Researcher: The target is an HTH GntR-type domain-containing protein from Desulfobacterales, possibly just one domain of it: MELSLPKTLSDQISEYIVDKIVRMELEPGERILEQRIADELGVSRAPVREALRNVARTGLVEMVPRCGAHVRRITQKSIEGLCDVFILLFGHVVRR

The starting minibinder has 63 residues: MSPYNQFLRALGEAIQSPEFKALAEAVISDVAKESEEAGEALKQQVERAELTSKVLLKELDRQ

Predicted complex (target, then binder):
Amino acid sequence: MELSLPKTLSDQISEYIVDKIVRMELEPGERILEQRIADELGVSRAPVREALRNVARTGLVEMVPRCGAHVRRITQKSIEGLCDVFILLFGHVVRR
Amino acid sequence: MSPYNQFLRALGEAIQSPEFKALAEAVISDVAKESEEAGEALKQQVERAELTSKVLLKELDRQ
Repeated sequence: MELSLPKTLSDQISEYIVDKIVRMELEPGERILEQRIADELGVSRAPVREALRNVARTGLVEMVPRCGAHVRRITQKSIEGLCDVFILLFGHVVRR
Repeated sequence: MSPYNQFLRALGEAIQSPEFKALAEAVISDVAKESEEAGEALKQQVERAELTSKVLLKELDRQ
């Protein structure tokens, strides 16, 4: 039997931020202020900071020390990263 | 429409396809059998690609 753990507060905040980025409600290059997110959601800054760190691992934001993050722009490196995923997946299949 | 933008749209749509999702899941599972850490790393890389491709397609639609 496999149990599903409930999402942490920081996970829920991460989903909120990702959704706004994907919907273009937060524009590429836009600064994301920890305090503004905290105020919007009625939470403290600590879980927001944790959420932004988690979102940064997705490549969607870049952390700004003590101030939050900004939405990363799609660059040539971003495109290379997309291509690399295909190379990894197909390379695995071919070598199998 | 430029050939490069046509390529970018095709790339983004391919990553969003159910075929890509099925392939990624199968490969992640295979990799994880040999190394849980490698499987998790690949899973995160796929997740990044899926999110980035969504944003890419939205930006292309705005142009």

How does it sit?

Modeller: Every structure and binding effect here is a computed prediction, not a measurement. The binder uses three helices. The first two cover a largely hydrophobic target helix carrying Ile79, Leu82, Phe86 and Leu89. The third touches that helix too, then runs past the target's Thr58, Leu60, Val22 and Met24 to a salt bridge with its Glu27. All swaps are in the binder, and each variant is built on and compared with the reference, the best design so far.

Researcher: I'm worried p.Asp30Glu might wreck binding. Should I be?

Modeller: No, it is predicted to leave binding about the same. Asp30, in helix 2, rests against the target's His92. The longer glutamate instead forms a salt bridge with the target's Arg96, while the binder's Val31 picks up His92. The rearrangement brings no clear gain, so the start remains the reference.

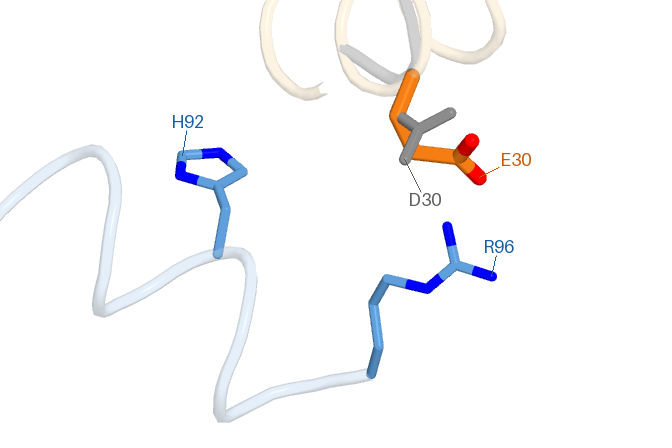
Close-up of p.Asp30Glu by the target's His92 and Arg96, with the old side chain gray, the new one orange and target residues blue. Each close-up shows one of several predicted models, with close polar atoms joined by dashes; the description keeps to bonds found in a majority of the models.

Researcher: Estimate whether p.Phe7Leu improves, impairs or maintains binding.

Modeller: Likely maintains, in the prediction. Phe7, in helix 1, only grazes the target's Cys83, and leucine makes no lasting contact. There seems to be little to lose here. The reference stands.

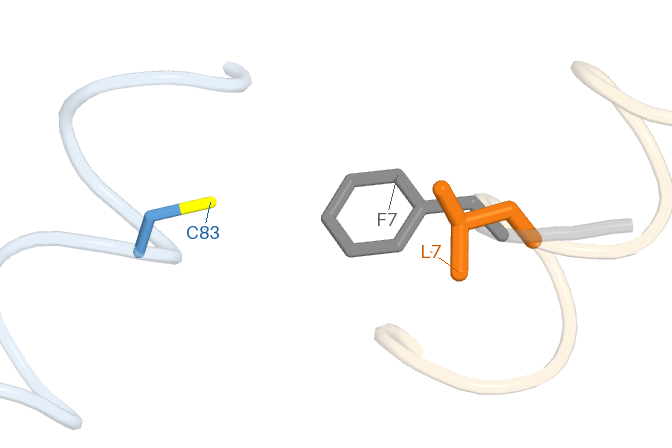
The swap p.Phe7Leu with the target's Cys83.

Researcher: Choose one label for p.Lys58Leu: beneficial, detrimental or neutral.

Modeller: Detrimental, as modelled. Lys58, in helix 3, lies against the target's Met24. Leucine keeps that contact and adds the target's Val22, but the binder's Arg48 loses its hydrogen bond to the backbone of target Arg57. That loss may outweigh the extra hydrophobic contact. Lysine stays.

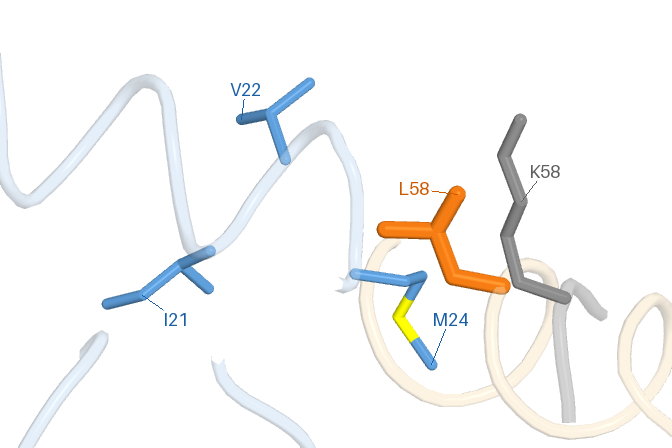
The swap p.Lys58Leu with the target's Ile21, Val22 and Met24.

Researcher: Tag the p.Thr52Leu variant as better, worse or a tie.

Modeller: A predicted tie. Thr52, in helix 3, touches the target's Leu82. The larger leucine also reaches the target's Ile74 and Ser78, and the binder's Leu56 gains Ile74 too. There is apparently room for more bulk, but filling it earns nothing, so the swap isn't kept.

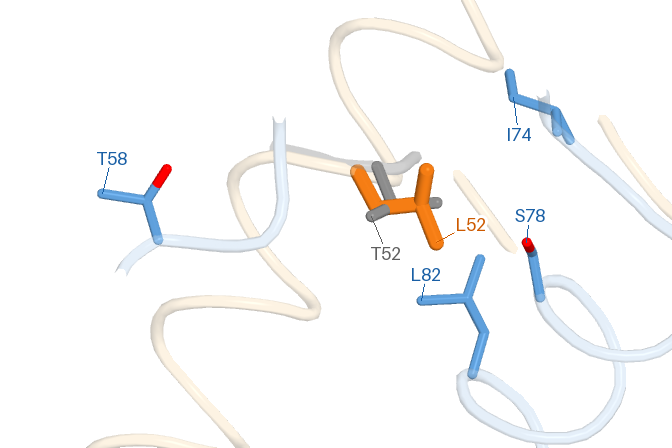
The swap p.Thr52Leu with the target's Thr58, Ile74, Ser78 and Leu82.

Researcher: Does p.Arg62Glu make this binder stickier to the target?

Modeller: No, it is predicted to be less sticky. Arg62, near the binder's C-terminus, forms the salt bridge with the target's Glu27. Glutamate cannot pair with another acid and settles against the target's Met24 instead. Losing the charge pair is the likely cost, and arginine stays.

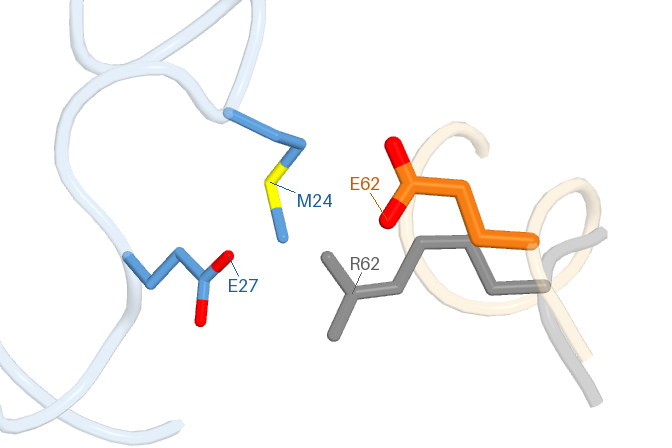
The swap p.Arg62Glu with the target's Met24 and Glu27.

Researcher: Should I worry that p.Leu11Met with p.Arg62Ile might wreck binding?

Modeller: Yes, binding is predicted to worsen. In helix 1, methionine keeps Leu11's contacts with the target's Leu82 and Phe86 and adds its Cys83. Isoleucine at 62 loses the salt bridge and finds no stable partner. That echoes the previous variant, though the two swaps can't be separated here. Neither is kept.

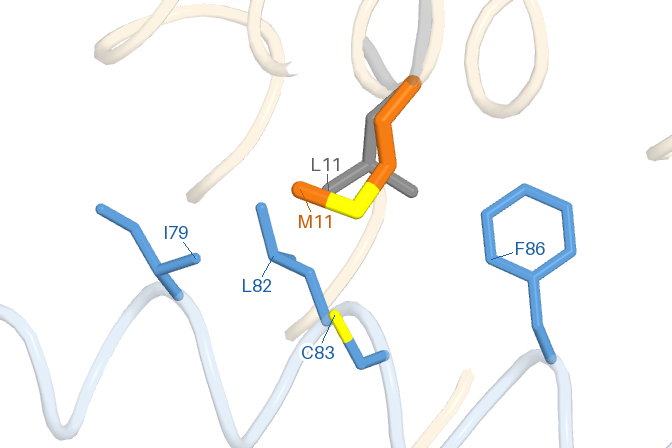
The swap p.Leu11Met with the target's Ile79, Leu82, Cys83 and Phe86.

Researcher: Would you expect p.Arg48Glu to improve, impair or maintain binding?

Modeller: I expect it to impair binding. Arg48, in helix 3, hydrogen-bonds to the backbone of the target's Arg57 and lies against its Thr58. Glutamate only brushes them. Its shorter, acidic side chain can't donate a hydrogen bond to a backbone carbonyl as arginine can, which probably explains the drop. We keep Arg48.

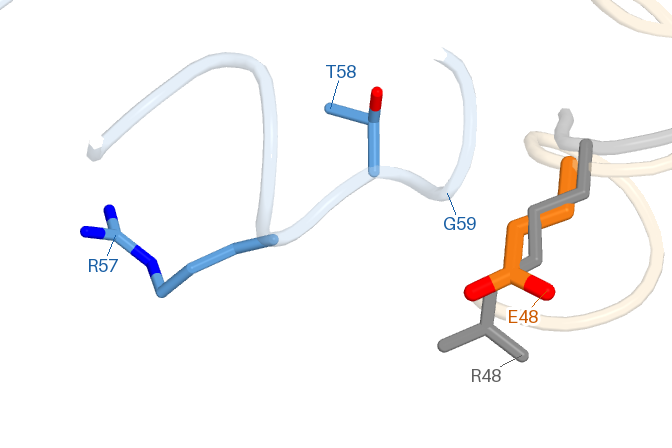
The swap p.Arg48Glu with the target's Arg57, Thr58 and Gly59.

Researcher: Is p.Gln45Arg with p.Lys58Arg beneficial, detrimental or neutral?

Modeller: Neutral, by prediction. Gln45, in helix 3, skims the target's Val85 and Leu88; arginine adds its Gly81 and Asp84, just as lightly. Arg58 contacts the target's Met24 as lysine does, preserving a long, positive side chain. The binder's Leu11 and Glu59 also gain contact with target Cys83 and Met24 respectively, but the reference doesn't change.

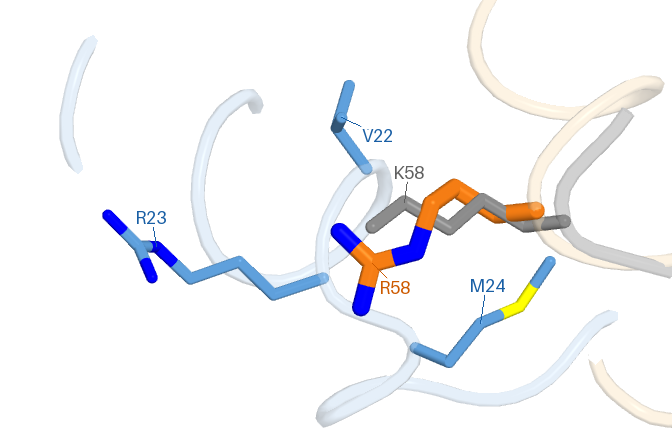
The swap p.Lys58Arg with the target's Val22, Arg23 and Met24.

Researcher: Better, worse or a tie for p.Phe20Lys with p.Leu23Tyr?

Modeller: Worse, as computed. Both sit in helix 2. Phe20 covers the target's Val85, Phe86 and Leu89, whereas lysine reaches only its Phe90. Tyr23 keeps target Leu89, hydrogen-bonds to its backbone and trades Phe90 for Val93. The binder's Ala24 gains Leu89, but its Leu42 loses that residue and its Asp30 loses target His92. Poorer hydrophobic cover is a plausible cause, though neither swap is isolated. Both are dropped.

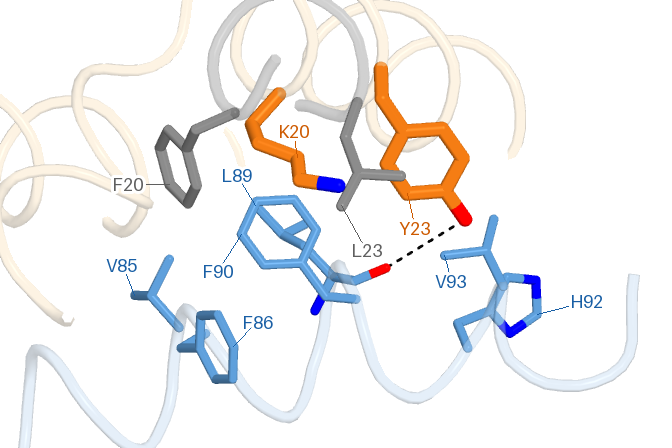
The swaps p.Phe20Lys and p.Leu23Tyr with the target's Val85, Phe86, Leu89, Phe90, His92 and Val93.

Researcher: Do p.Leu11Trp and p.Ala24Met together make the binder stickier?

Modeller: No, far less sticky in the prediction. In the reference, Leu11 nestles against the target's Leu82 and Phe86, and Ala24, in helix 2, grazes its Leu89. Both swaps add bulk, so crowding is possible, but the variant has no reliably predicted placement from which to read contacts. The reference holds.

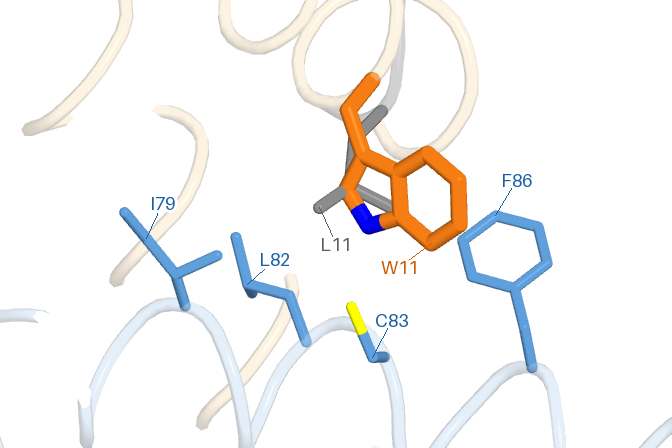
The swap p.Leu11Trp with the target's Ile79, Leu82, Cys83 and Phe86.

Researcher: I'm worried about p.Leu8Ala. Could it wreck binding?

Modeller: No, predicted binding hardly moves. Leu8, in helix 1, sits against the target's Ile79, which the small alanine scarcely reaches. The binder's Tyr4 also loses its hydrogen bond to target Gln76, and its Phe20 loses target Val85. These contacts appear dispensable, but with no gain the reference stays.

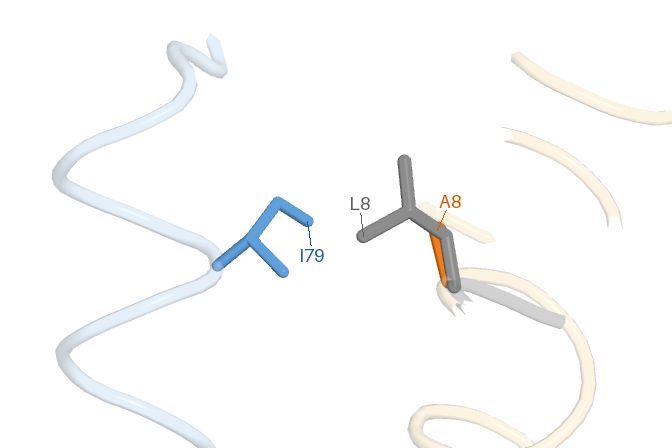
The swap p.Leu8Ala with the target's Ile79.

Researcher: Estimate the effect of p.Leu42Phe: improves, impairs or maintains?

Modeller: Likely maintains, according to the model. Leu42, in helix 3, contacts the target's Leu89. Phenylalanine, also hydrophobic, keeps that and adds the target's Leu88, while the binder's Leu23 loses target Phe90. Gain and loss may cancel. Leucine stays.

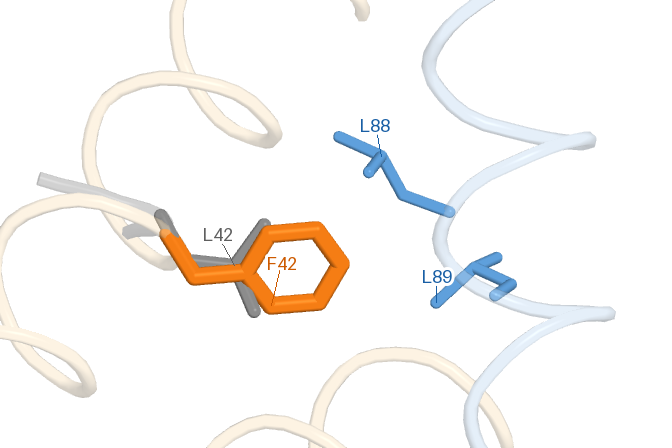
The swap p.Leu42Phe with the target's Leu88 and Leu89.

Researcher: Choose a label for p.Asp30Ala with p.Leu51Val: beneficial, detrimental or neutral.

Modeller: Strongly detrimental, as predicted. Ala30 retains only a faint contact with the target's His92. In helix 3, Leu51 lies on the target's Thr58 and Leu60; the shorter valine keeps Leu60 but exchanges Thr58 for Val22. The binder's Arg48 again loses its backbone hydrogen bond. Two parts of the interface change at once, so I can't apportion the damage. Neither swap is kept.

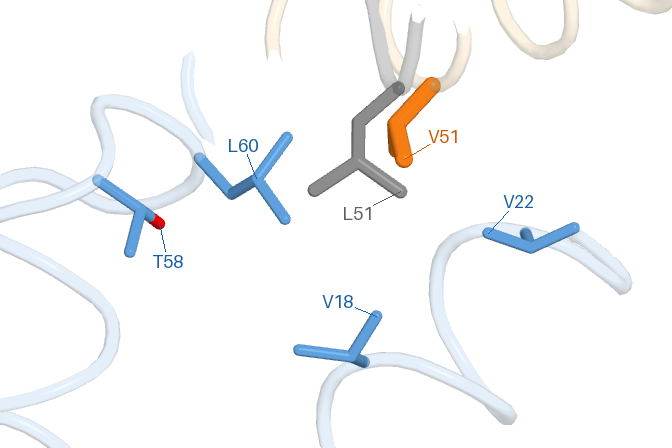
The swap p.Leu51Val with the target's Val18, Val22, Thr58 and Leu60.

Researcher: Tag p.Ala14Gly with p.Leu56Ile: better, worse or tie.

Modeller: A tie in the prediction. Without Ala14's methyl group, that spot in helix 1 has only slight contact with the target's Phe86. In helix 3, position 56 stays hydrophobic but shifts from the target's Ile79 to its Ile74. The pair seems tolerated, and the start is still the reference.

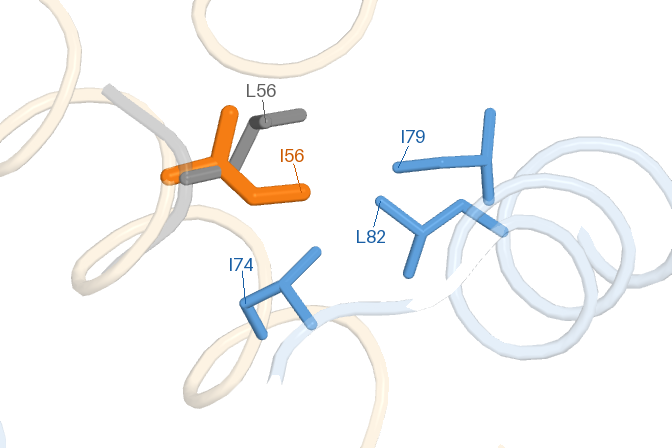
The swap p.Leu56Ile with the target's Ile74, Ile79 and Leu82.

Researcher: Does p.Glu59Val make the binder stickier?

Modeller: Yes, it is predicted to be stickier. Glu59, late in helix 3, only brushes the target's Met24, Pro28 and Ile74, while valine settles against Met24. Those neighbours are nonpolar, so a compact hydrophobic side chain probably suits them better than a carboxylate that favors water. This variant becomes the reference.

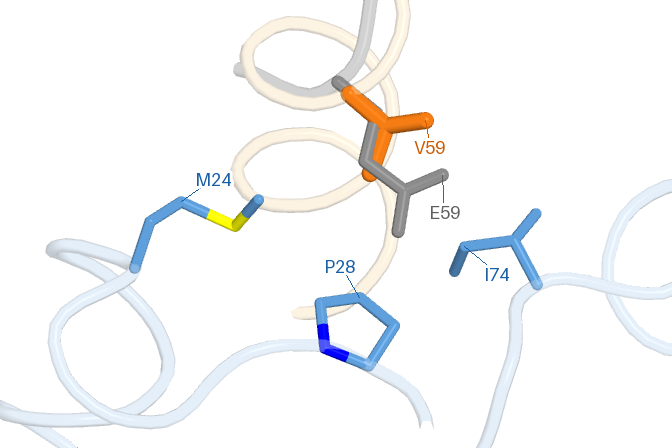
The swap p.Glu59Val with the target's Met24, Pro28 and Ile74.

Researcher: With Val59 in place, should I worry that p.Leu11Trp might wreck binding?

Modeller: Yes, binding is predicted to worsen. Tryptophan keeps the target's Phe86 and gains its Cys83, but gives up Leu82, which both leucine and methionine reach. The broad, rigid ring probably fits this spot poorly. That may also contribute to the larger drop when it is paired with p.Ala24Met. Leu11 stays.

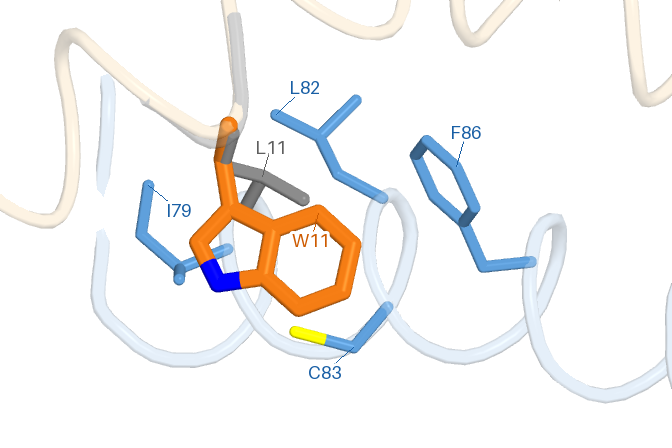
The swap p.Leu11Trp beside the target's Ile79, Leu82, Cys83 and Phe86.

Researcher: Estimate whether p.Leu8Ala with p.Ala26Ser improves, impairs or maintains binding.

Modeller: Likely improves, as modelled. Ala8 again scarcely reaches the target's Ile79. The binder's Tyr4 trades its hydrogen bond to target Gln76 for contact with Ile79, and its Phe7 settles against target Cys83. Position 26, in helix 2, has no lasting target contact as either alanine or serine. Helix 1 may be seating better, but p.Leu8Ala alone ties on the starting design, so neither swap can take the credit. Both join Val59 in the reference.

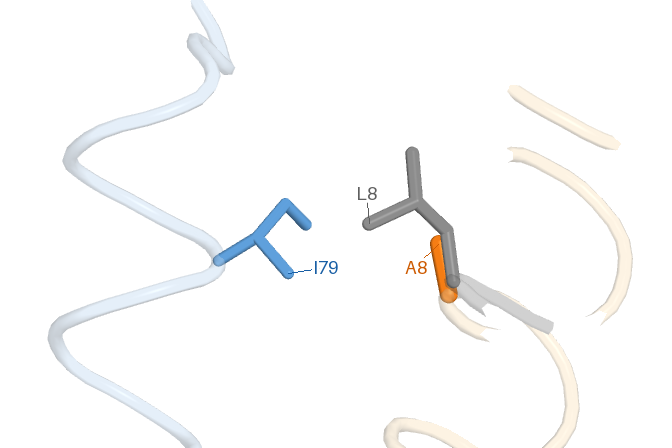
The swap p.Leu8Ala beside the target's Ile79.

Researcher: Which label fits p.Leu42Glu: beneficial, detrimental or neutral?

Modeller: Strongly detrimental, by prediction. In this reference, Leu42 lies against the target's Leu88 and Leu89. With glutamate, no trustworthy binding arrangement emerges. Since phenylalanine is tolerated here, the likely problem is putting a charge against a hydrophobic patch. The reference is unchanged.

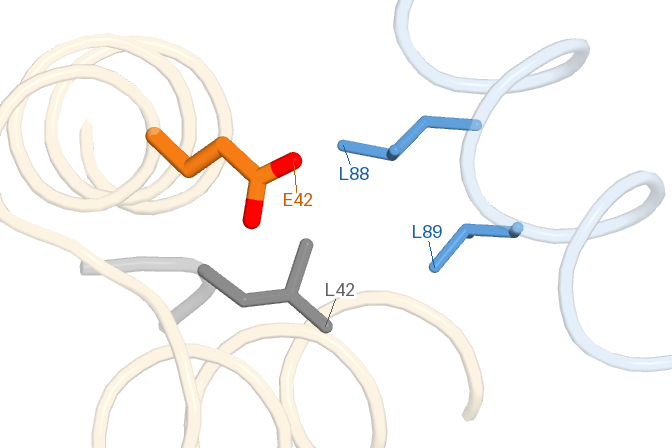
The p.Leu42Glu variant laid onto the earlier design's pose, with the target's Leu88 and Leu89.

Researcher: Tag p.Val27Phe with p.Arg62Glu as better, worse or a tie.

Modeller: Far worse, as computed. In helix 2, Phe27 keeps valine's contacts with the target's Leu89 and His92 and adds its Leu88. The binder's Leu42 loses both target leucines and its Leu23 loses Phe90, perhaps through crowding, although its Leu11 gains target Cys83 and its Gln45 gains Val85. Meanwhile Glu62 gives up Met24 and the salt bridge on the target, leaving a negative charge near Glu27. That swap already hurts on the starting design; the phenylalanine's share is uncertain. Neither is kept.

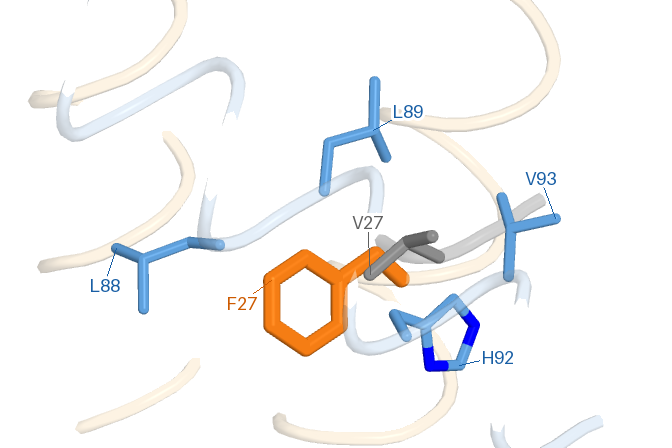
The swap p.Val27Phe with the target's Leu88, Leu89, His92 and Val93.

Researcher: Which design is best overall?

Modeller: The one carrying p.Leu8Ala, p.Ala26Ser and p.Glu59Val. It is predicted to bind far better than the start, and its interface is modelled with confidence.

Its sequence is: MSPYNQFARALGEAIQSPEFKALAESVISDVAKESEEAGEALKQQVERAELTSKVLLKVLDRQ

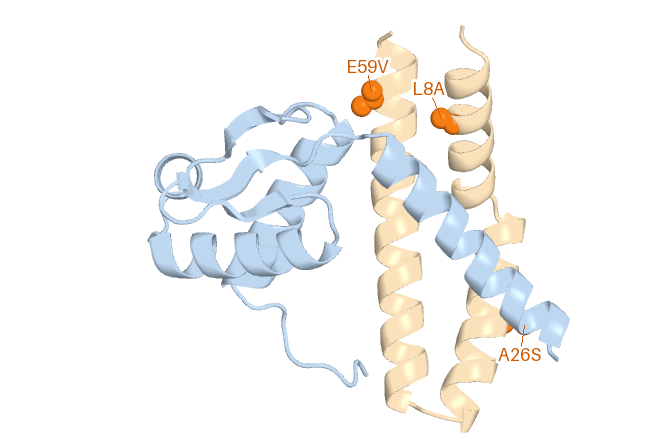
The whole final complex, with the target pale blue, the binder pale orange and side chains that differ from the start as orange spheres.

Researcher: So what does this target want from a binder?

Modeller: The predictions favor hydrophobic cover along the target helix bearing Leu82, Phe86 and Leu89, supplied by the binder's Leu11, Ile15, Phe20, Leu23, Val27 and Leu42. Position 11 favors leucine over tryptophan, while 42 accepts leucine or phenylalanine. Position 8 can be small, with the binder's Tyr4 and Phe7 covering target Ile79.

Along helix 3, they favor Arg48 for its hydrogen bond to the backbone of target Arg57, and Arg62 for its salt bridge with target Glu27. Between them, keep a long, positive side chain at 58 and a compact hydrophobic one at 59, both against the target's Met24. Leu51 and an acid at 30 are sensible to retain, though the evidence for needing them comes from a paired swap.

Avoid glutamate at binder positions 42, 48 and 62, and be wary of swaps that dislodge Arg48. Extra contacts alone, as with leucine at 52 or 58, don't bring better predicted binding.